# Designing a nanobody against a Pyrobaculum HEPN domain protein

The target is a HEPN domain-containing protein from the archaeon Pyrobaculum, and the sequence used here may represent a single domain of it. The binder is a nanobody, a lone antibody variable domain with three binding loops, CDR1, CDR2 and CDR3.

Target sequence: MERFAGVHLKWYQRHISHMASALEAAEDGDGRSACYHAYQAVTALLSGILGLDPDTPGAVMKTLKSLLLKVSEEVPQDVEKCADRLEKGYFGEESACVECAEAITDYLHQFLNLPHNT

Starting nanobody: QGQLVESGGGLVQPGGSLRLSCADAGDDISKYYLAWYRQAPGKERELVARISKSGYTVYADFVKGRFTISRDNAKSTLYLQMNSLKPEDTAMYYCARARYGIDEDSFDYWGQGTRVTVSA

In silico complex, binder last:
Amino acid sequence: MERFAGVHLKWYQRHISHMASALEAAEDGDGRSACYHAYQAVTALLSGILGLDPDTPGAVMKTLKSLLLKVSEEVPQDVEKCADRLEKGYFGEESACVECAEAITDYLHQFLNLPHNT
Amino acid sequence: QGQLVESGGGLVQPGGSLRLSCADAGDDISKYYLAWYRQAPGKERELVARISKSGYTVYADFVKGRFTISRDNAKSTLYLQMNSLKPEDTAMYYCARARYGIDEDSFDYWGQGTRVTVSA
């Protein structure tokens, strides 16, 4: 099983790919696509941290907030607010999805085995 | 802990330009979400622009391309280039930083402000 930063490589690659797509969609003015990809990027990173099998069909049926609580017992209020915004944006309510995905990703950084501090 | 200090405000005629700076003398701004807010006398404080850690920007509707927010992490400085200024832009301008959130109440550290006056 190939890993990067302590997570299955497939999950990490999905996270990076969706983050890039979210930024591109936001720059193109496509808020729906930006929110879709932002949500998928954070979900992929959380799934990787939780050690979920990336090849199991049937999609994770849990909310973004519930996944976040499985990773951390004490989630900062600002991170919870960003999770709520991403969830609302995924279901069609426009919000600051790219910014929120970046904030949650930055918070999740502490749960990764990243090489050398940059 | 850092200290945010705004500068660059002043008196300018309508149509003029100003560049605001916000320096963080005691901390590395690269880990923060940064924003400019403004407050006119008798009005509630309102977002002007914000910029994420990766440089993604969001502007208030009233900006309409007249202002540009930017950050220079190497100099630990936030900027606001303001062009085509209008009397309605007269306000105290504040810089602020947040670690994880983007709402006004997420910005937990604020500068003292720099005054911008646009008058004929």
């Amino acid at each position: 099983m190939e890993r990067f930063a302590g997570v299955h490589l497939k999950w990490y690659q999905r996270h990076i790919s969706h983050m890039a797509s979210a930024l591109e969609a936001a720059e193109d003015g496509d808020g729906r696509s930006a929110c879709y990809h932002a949500y998928q990027a954070v979900t992929a990173l959380l799934s990787g941290i939780l050690g979920l099998d990336p090849d199991t069909p049937g999609a994770v049926m849990k909310t973004l907030k519930s996944l976040l609580l499985k990773v951390s017992e004490e989630v900062p209020q600002d991170v919870e607010k960003c999770a709520d915004r991403l969830e609302k944006g995924y279901f069609g309510e426009e919000s600051a999805c790219v910014e929120c995905a970046e904030a949650i990703t930055d918070y999740l950084h502490q749960f990764l085995n990243l090489p050398h501090n940059t | 802990q850092g200290q945010l200090v705004e500068s660059g405000g002043g008196l300018v005629q309508p149509g003029g330009s100003l560049r605001l700076s916000c320096a963080d003398a005691g901390d590395d701004i690269s880990k923060y979400y940064l924003a400019w807010y403004r407050q006119a006398p008798g009005k509630e404080r309102e977002l002007v622009a914000r910029i994420s850690k990766s440089g993604y920007t969001v502007y208030a509707d009233f900006v309409k391309g007249r202002f540009t927010i930017s950050r220079d992490n190497a100099k630990s400085t936030l900027y606001l280039q303001m062009n085509s200024l209008k009397p309605e832009d007269t306000a105290m301008y504040y810089c602020a930083r947040a670690r994880y959130g983007i709402d006004e109440d997420s910005f937990d550290y604020w500068g003292q402000g720099t005054r911008v006056t646009v008058s004929a």

The site on the target is mostly helical. It includes acidic residues (Asp78, Glu99, Glu102 and Asp106), basic ones (Lys81 and Arg85), and nonpolar surface from Leu23, Ala26, Pro76, Val79, Val98, Ala103 and the ring of Tyr107. Numbering runs sequentially along each chain and follows no antibody scheme.

All structures and binding effects described here come from computation, not from measurement. Each candidate is made from the best design so far, called the parent, and compared with it. The first parent is the starting nanobody, which has no reliable modelled position on the target.

Candidate 1. With p.Arg50Asn in CDR2, predicted binding is reduced. A long, positively charged side chain gives way to a short, neutral amide. Neither version of the nanobody can be placed reliably on the target, so there are no contacts to explain the difference. Arg50 stays.

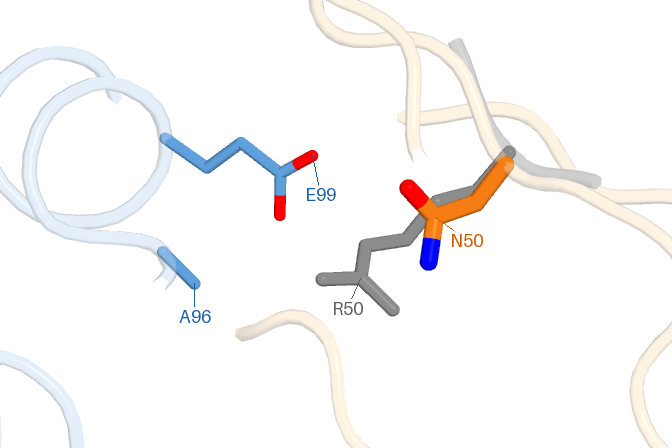
The p.Arg50Asn change, with the old side chain in gray, the new one in orange, and target Ala96 and Glu99 in blue. Only one of the repeated predictions is pictured each time, with dashes for its possible hydrogen bonds; the text follows the consensus of the predictions, so the two can differ.

Candidate 2. The CDR2 change p.Ser52Thr improves predicted binding. The nanobody now takes up a well-defined position, in which Thr52 rests against target Glu99 and Glu102 and hydrogen bonds to the latter. Threonine keeps serine's hydroxyl and adds a methyl group, which may fill a little space and help hold the hydroxyl toward the carboxylate. This candidate becomes the parent.

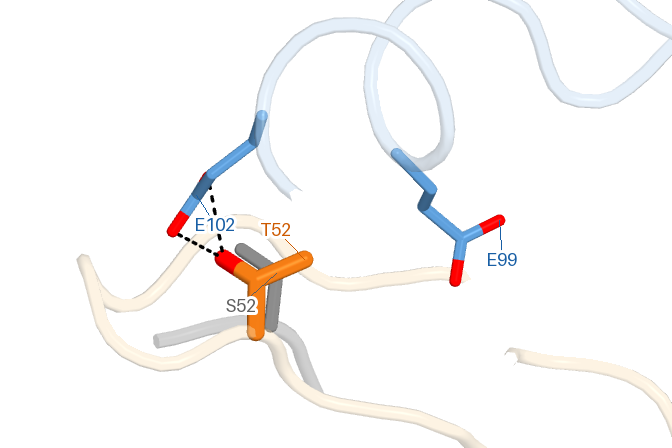
The p.Ser52Thr change beside target Glu99 and Glu102.

Candidate 3. Predicted binding is improved by p.Tyr33Phe + p.Ile102Val, in CDR1 and CDR3. Binder Phe33 gives up tyrosine's hydrogen bond to the backbone of target Glu102, but its ring still lies against Glu102 and Ala103. Binder Val102, a carbon smaller than isoleucine, stays in touch with target Arg85 and Glu99 and no longer reaches Cys100. The trimmed side chains may fit more comfortably, though the lost contacts do not explain the gain and neither change can be credited alone. Both are carried forward.

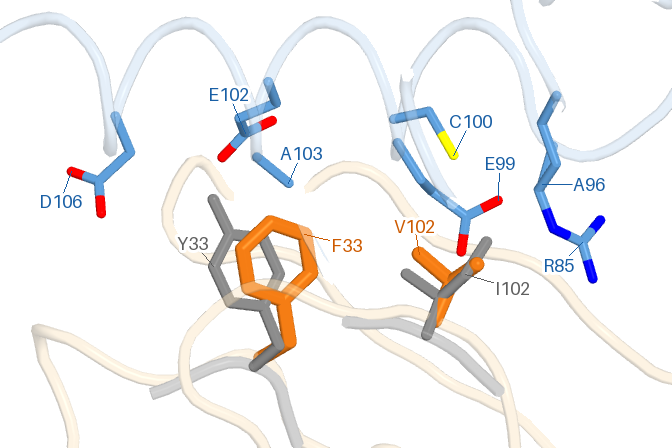
The p.Tyr33Phe + p.Ile102Val changes among target Arg85, Glu99, Cys100, Glu102 and Ala103.

Candidate 4. Combining p.Lys53Ile + p.Asp103Ile greatly reduces predicted binding. In the parent, binder Lys53 forms a salt bridge with target Asp106 and a backbone hydrogen bond to target Glu102, while binder Asp103 pairs with target Arg85. Isoleucine can sustain neither charge pair, and the nanobody loses its defined position. Either change, or both, could be responsible, and the parent is kept.

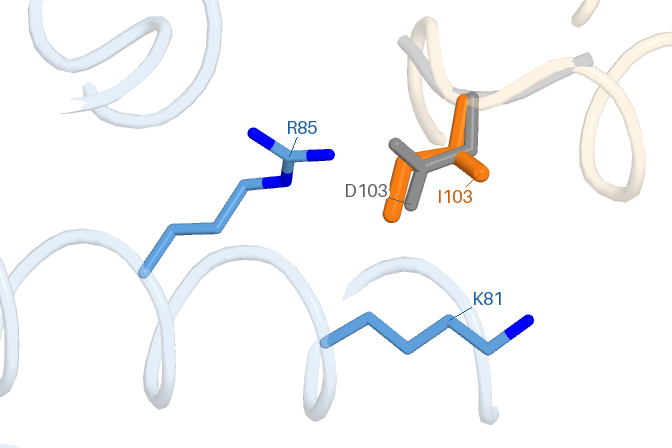
The p.Asp103Ile change laid onto the parent's pose, with target Lys81 and Arg85.

Candidate 5. After p.Tyr56Met in CDR2, predicted binding is reduced. The binder's tyrosine spans target Leu23, Ala26, Val98 and Glu99. Methionine still meets Val98 and Glu99 but loses Leu23 and Ala26. A broad, rigid ring seems to cover this largely nonpolar patch better than a narrow, flexible chain, and Tyr56 is retained.

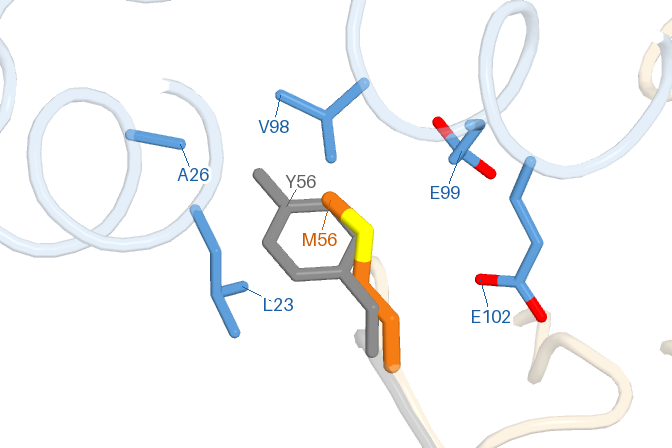
The p.Tyr56Met change with target Leu23, Ala26, Val98 and Glu99.

Candidate 6. The pair p.Val58Leu + p.Ser106Lys sharply reduces predicted binding. Binder Val58 touches target Glu99 in the parent, and binder Ser106 hydrogen bonds to target Asp78. With both side chains enlarged, no convincing complex emerges. Crowding at either position or loss of the hydrogen bond could be the cause, but this candidate cannot separate them. Neither change is kept.

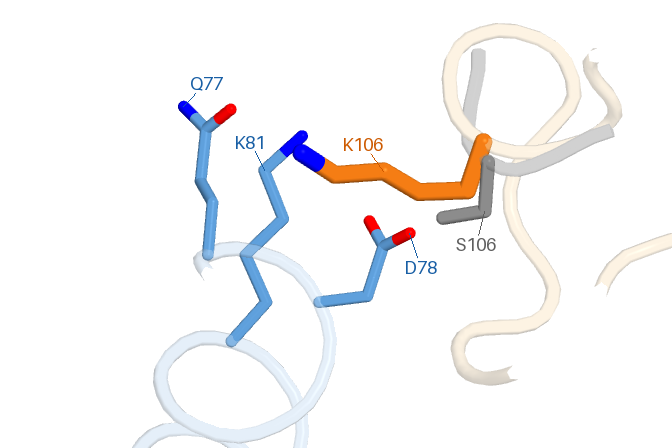
The p.Ser106Lys change overlaid on the parent's pose, near target Gln77, Asp78 and Lys81.

Candidate 7. On its own, p.Asp103Gly in CDR3 leaves predicted binding greatly reduced. Glycine removes the carboxylate that pairs with target Arg85, and the nanobody's placement becomes uncertain. This suggests that the salt bridge is an important anchor, although glycine could also make the loop floppier. The binder keeps Asp103.

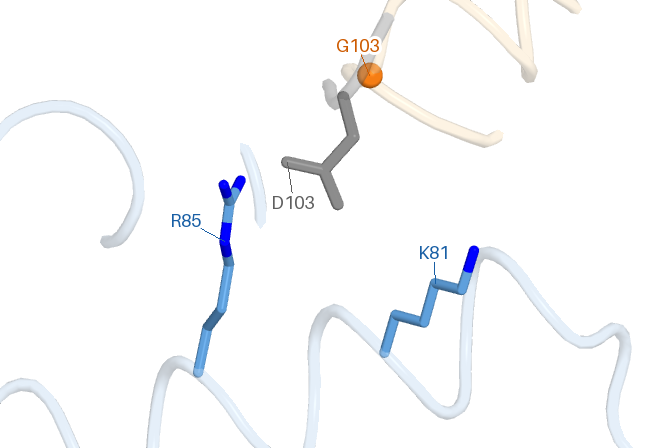
The p.Asp103Gly change next to target Lys81 and Arg85.

Candidate 8. Here p.Ser106Lys is made alone, and predicted binding is again strongly reduced. The hydroxyl that bonds to target Asp78 is gone, and so is any dependable docking, showing that this change is enough to do damage without p.Val58Leu. Lysine might look like a natural partner for aspartate, but it may be too long for this spot, and it could bring positive charge close to target Lys81. The serine stays.

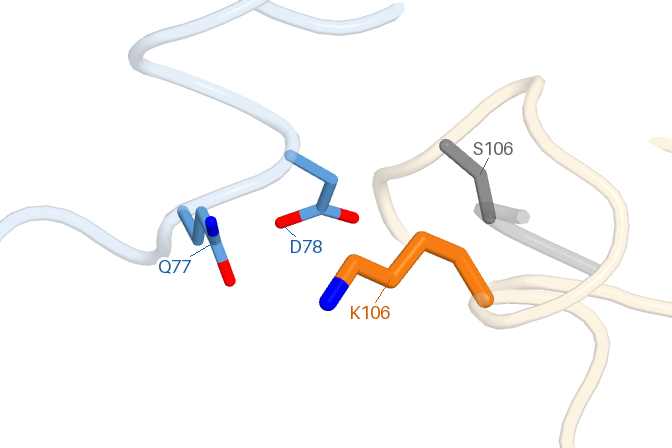
The p.Ser106Lys change with target Gln77 and Asp78.

Candidate 9. Predicted binding is greatly reduced by p.Tyr56Arg. The ring that covers target Leu23, Ala26, Val98 and Glu99 is replaced by a flexible chain with a charged tip, and the nanobody no longer settles into a clear position. Arginine could in principle pair with the glutamate, but it is probably a poor match for the rest of this nonpolar patch. The change is discarded.

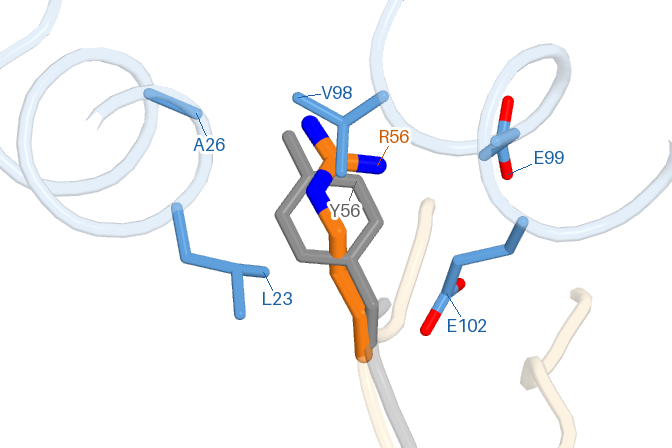
The p.Tyr56Arg change among target Leu23, Ala26, Val98, Glu99 and Glu102.

Candidate 10. With p.Phe33Tyr + p.Thr52Arg, predicted binding is sharply reduced. In the parent, binder Phe33 lies against target Glu102 and Ala103, while binder Thr52 sits by target Glu99 and hydrogen bonds to Glu102. The candidate has no trustworthy arrangement to compare with this. Since Tyr33 allows a defined complex in candidate 2, suspicion falls on the bulky arginine, although it is not tested alone. The parent stands.

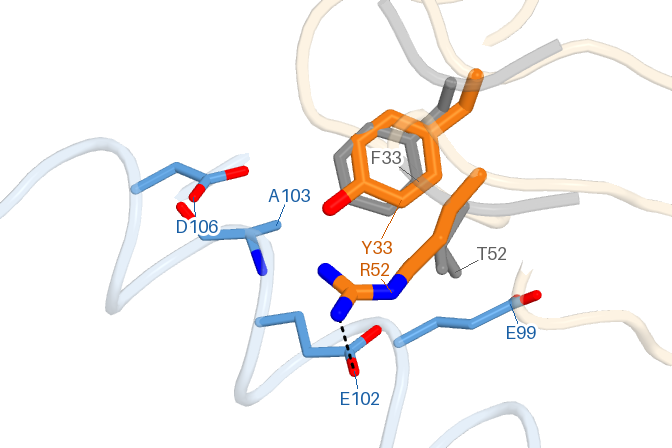
The p.Phe33Tyr + p.Thr52Arg changes with target Glu99, Glu102, Ala103 and Asp106.

Candidate 11. Making p.Arg50Gly + p.Tyr100Leu greatly reduces predicted binding. Binder Arg50 forms a salt bridge with target Glu99 in the parent, and binder Tyr100 nestles against target Pro76, Val79, Asp106 and Tyr107. Glycine removes the charge, leucine offers less surface than the ring, and the modelled complex becomes unreliable. The share of each change is unknown, and both are dropped.

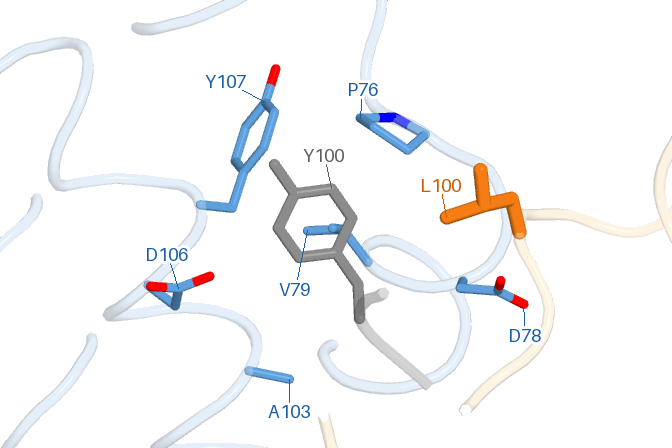
The p.Tyr100Leu change laid onto the parent's pose, with target Pro76, Val79, Ala103, Asp106 and Tyr107.

Candidate 12. For p.Tyr56Ala + p.Asp105Pro, predicted binding is strongly reduced. Alanine is too short to stand in for binder Tyr56 across target Leu23, Ala26, Val98 and Glu99. Proline removes the charge with which binder Asp105 pairs with target Lys81, and it may also reshape CDR3. Either could account for the lack of a clear docking position, and neither is carried forward.

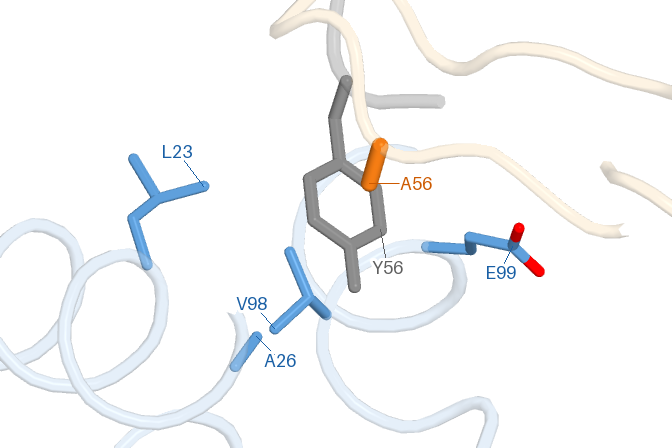
The p.Tyr56Ala change beside target Leu23, Ala26, Val98 and Glu99.

Candidate 13. The single CDR3 change p.Gly101Asn greatly reduces predicted binding. Binder Gly101 only grazes target Asp78, yet with asparagine there the nanobody cannot be placed with any certainty. So faint a contact does not explain the result. There may be no room for a side chain, or the loop may need a backbone bend that glycine makes easily. Gly101 remains.

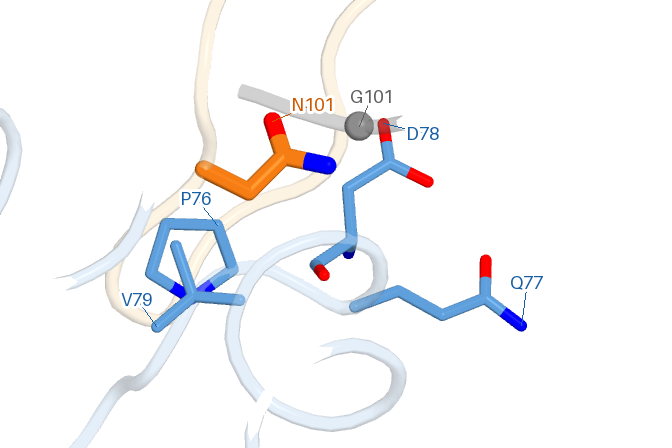
The p.Gly101Asn change overlaid on the parent's pose, near target Pro76, Gln77, Asp78 and Val79.

Candidate 14. With p.Lys53Tyr in CDR2, predicted binding is improved. Lysine's salt bridge with target Asp106 and its backbone hydrogen bond to target Glu102 disappear, and the tyrosine instead lies across target Glu102, Ala103 and Asp106. Elsewhere, binder Tyr100 gains contact with target Ala103, while binder Val58 loses touch with target Glu99. A plausible reading is that a ring spread over the helix is worth more here than a charge pair, which has to compete with water. This candidate becomes the parent.

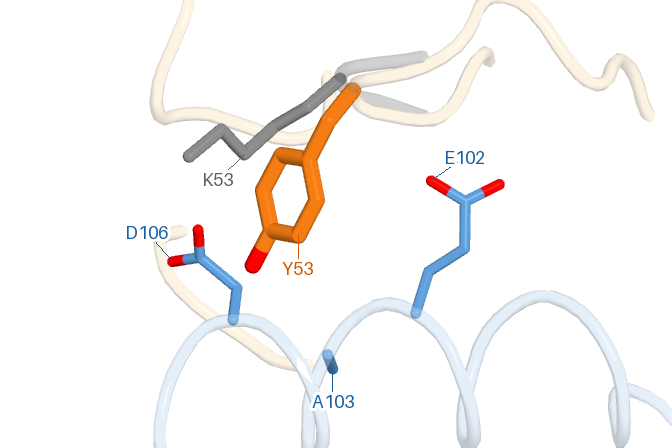
The p.Lys53Tyr change with target Glu102, Ala103 and Asp106.

Candidate 15. Predicted binding is sharply reduced by p.Asp103Leu. Leucine has roughly the branched shape of aspartate but cannot form its salt bridge with target Arg85, and the complex loses definition. Glycine and leucine differ widely in size and flexibility yet fare alike, which points to the missing negative charge as the shared cause. The aspartate is kept.

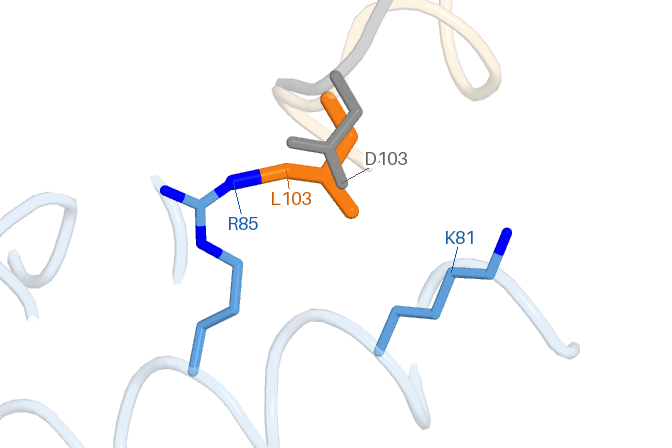
The p.Asp103Leu change beside target Lys81 and Arg85.

Candidate 16. Together, p.Tyr56Leu + p.Gly101His leave predicted binding greatly reduced. The binder loses its aromatic cover over target Leu23, Ala26, Val98 and Glu99 and gains a bulky side chain where glycine brushes target Asp78. No dependable placement results. This fits the earlier outcomes at both positions without showing which matters more, and the parent is retained.

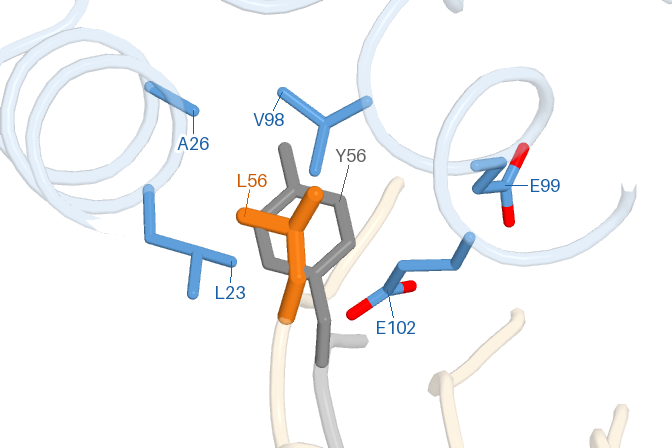
The p.Tyr56Leu change with target Leu23, Ala26, Val98, Glu99 and Glu102.

Candidate 17. The CDR3 pair p.Tyr100Ala + p.Ser106Asn strongly reduces predicted binding. In this parent, binder Tyr100 sits against target Pro76, Val79, Ala103 and Tyr107, a surface that alanine could hardly cover. Asparagine can form hydrogen bonds, but it may not reproduce the geometry of serine's bond to target Asp78. The candidate's position is uncertain and the two effects cannot be disentangled. Both changes are set aside.

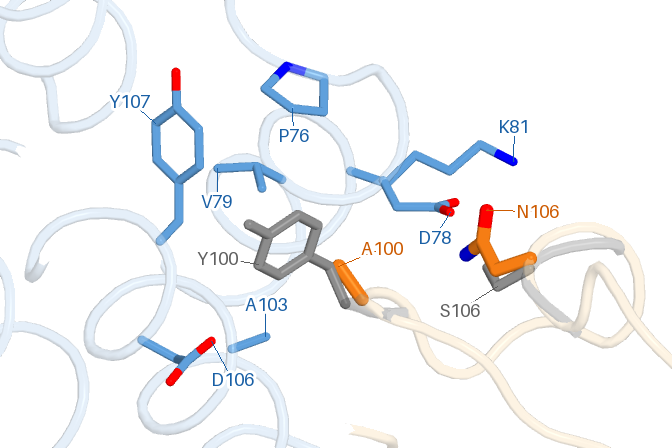
The p.Tyr100Ala + p.Ser106Asn changes laid onto the parent's pose, with target Pro76, Asp78, Val79, Lys81, Ala103 and Tyr107.

Candidate 18. After p.Arg50Leu + p.Tyr100Arg, predicted binding is greatly reduced. Leucine cannot keep binder Arg50's salt bridge with target Glu99, and the new arginine puts a charge where the tyrosine ring meets target Pro76, Val79, Ala103 and Tyr107. The nanobody finds no convincing fit. As in candidate 11, these positions change together, so their separate importance is an inference from their contacts. Neither change is adopted.

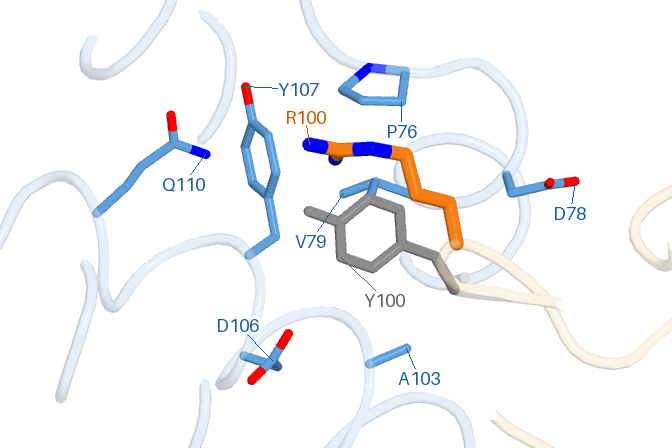
The p.Tyr100Arg change among target Pro76, Val79, Ala103, Asp106 and Tyr107.

The best design overall is candidate 14, which differs from the start by p.Tyr33Phe + p.Ser52Thr + p.Lys53Tyr + p.Ile102Val. Its predicted binding is greatly improved over that of the starting nanobody, and its interface is modelled with confidence.

Final nanobody: QGQLVESGGGLVQPGGSLRLSCADAGDDISKYFLAWYRQAPGKERELVARITYSGYTVYADFVKGRFTISRDNAKSTLYLQMNSLKPEDTAMYYCARARYGVDEDSFDYWGQGTRVTVSA

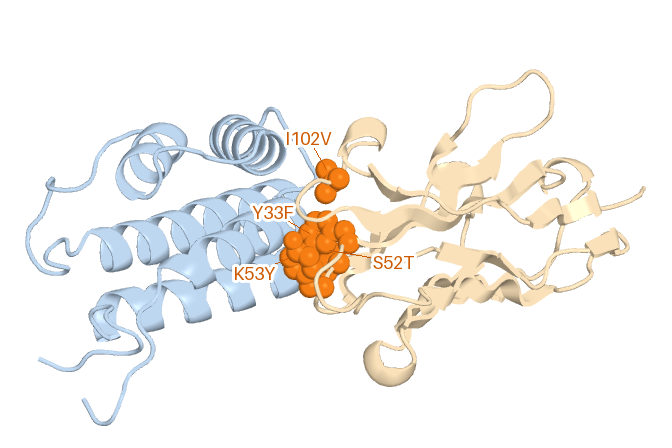
The whole final complex, with the target in pale blue, the binder in pale orange, and side chains that differ from the start as orange spheres.

The predictions favor a binder that lays aromatic rings on this target's helices and the adjoining loop. Binder Tyr56 covers the patch at target Leu23, Ala26 and Val98, where methionine reduces predicted binding and arginine reduces it far more. Binder Tyr53 is preferred to lysine over target Glu102, Ala103 and Asp106. Binder Phe33 lies on the same helix, binder Tyr100 reaches target Pro76, Val79 and Tyr107, and the smaller binder Val102 rests against target Arg85 and Glu99, though none of these three positions is tested alone.

They also favor matched charges and compact hydrogen bonding groups. The best supported charge pair joins binder Asp103 to target Arg85. The final model also pairs binder Arg50 with target Glu99, binder Asp105 with target Lys81, and the untested binder Arg99 with target Asp106. Small hydroxyl side chains suit the target's acids, with binder Thr52 and the untested Ser54 bonding to target Glu102, and binder Ser106 to target Asp78.

On the binder, the predictions argue against removing the charge from Asp103, replacing the ring at position 56, adding bulk at Gly101, or giving up Arg50 and Tyr100 together. They also discourage adding lysine or arginine simply because a target acid is nearby: at binder positions 53, 56 and 106, they favor a ring or a small hydroxyl over a long, positively charged side chain.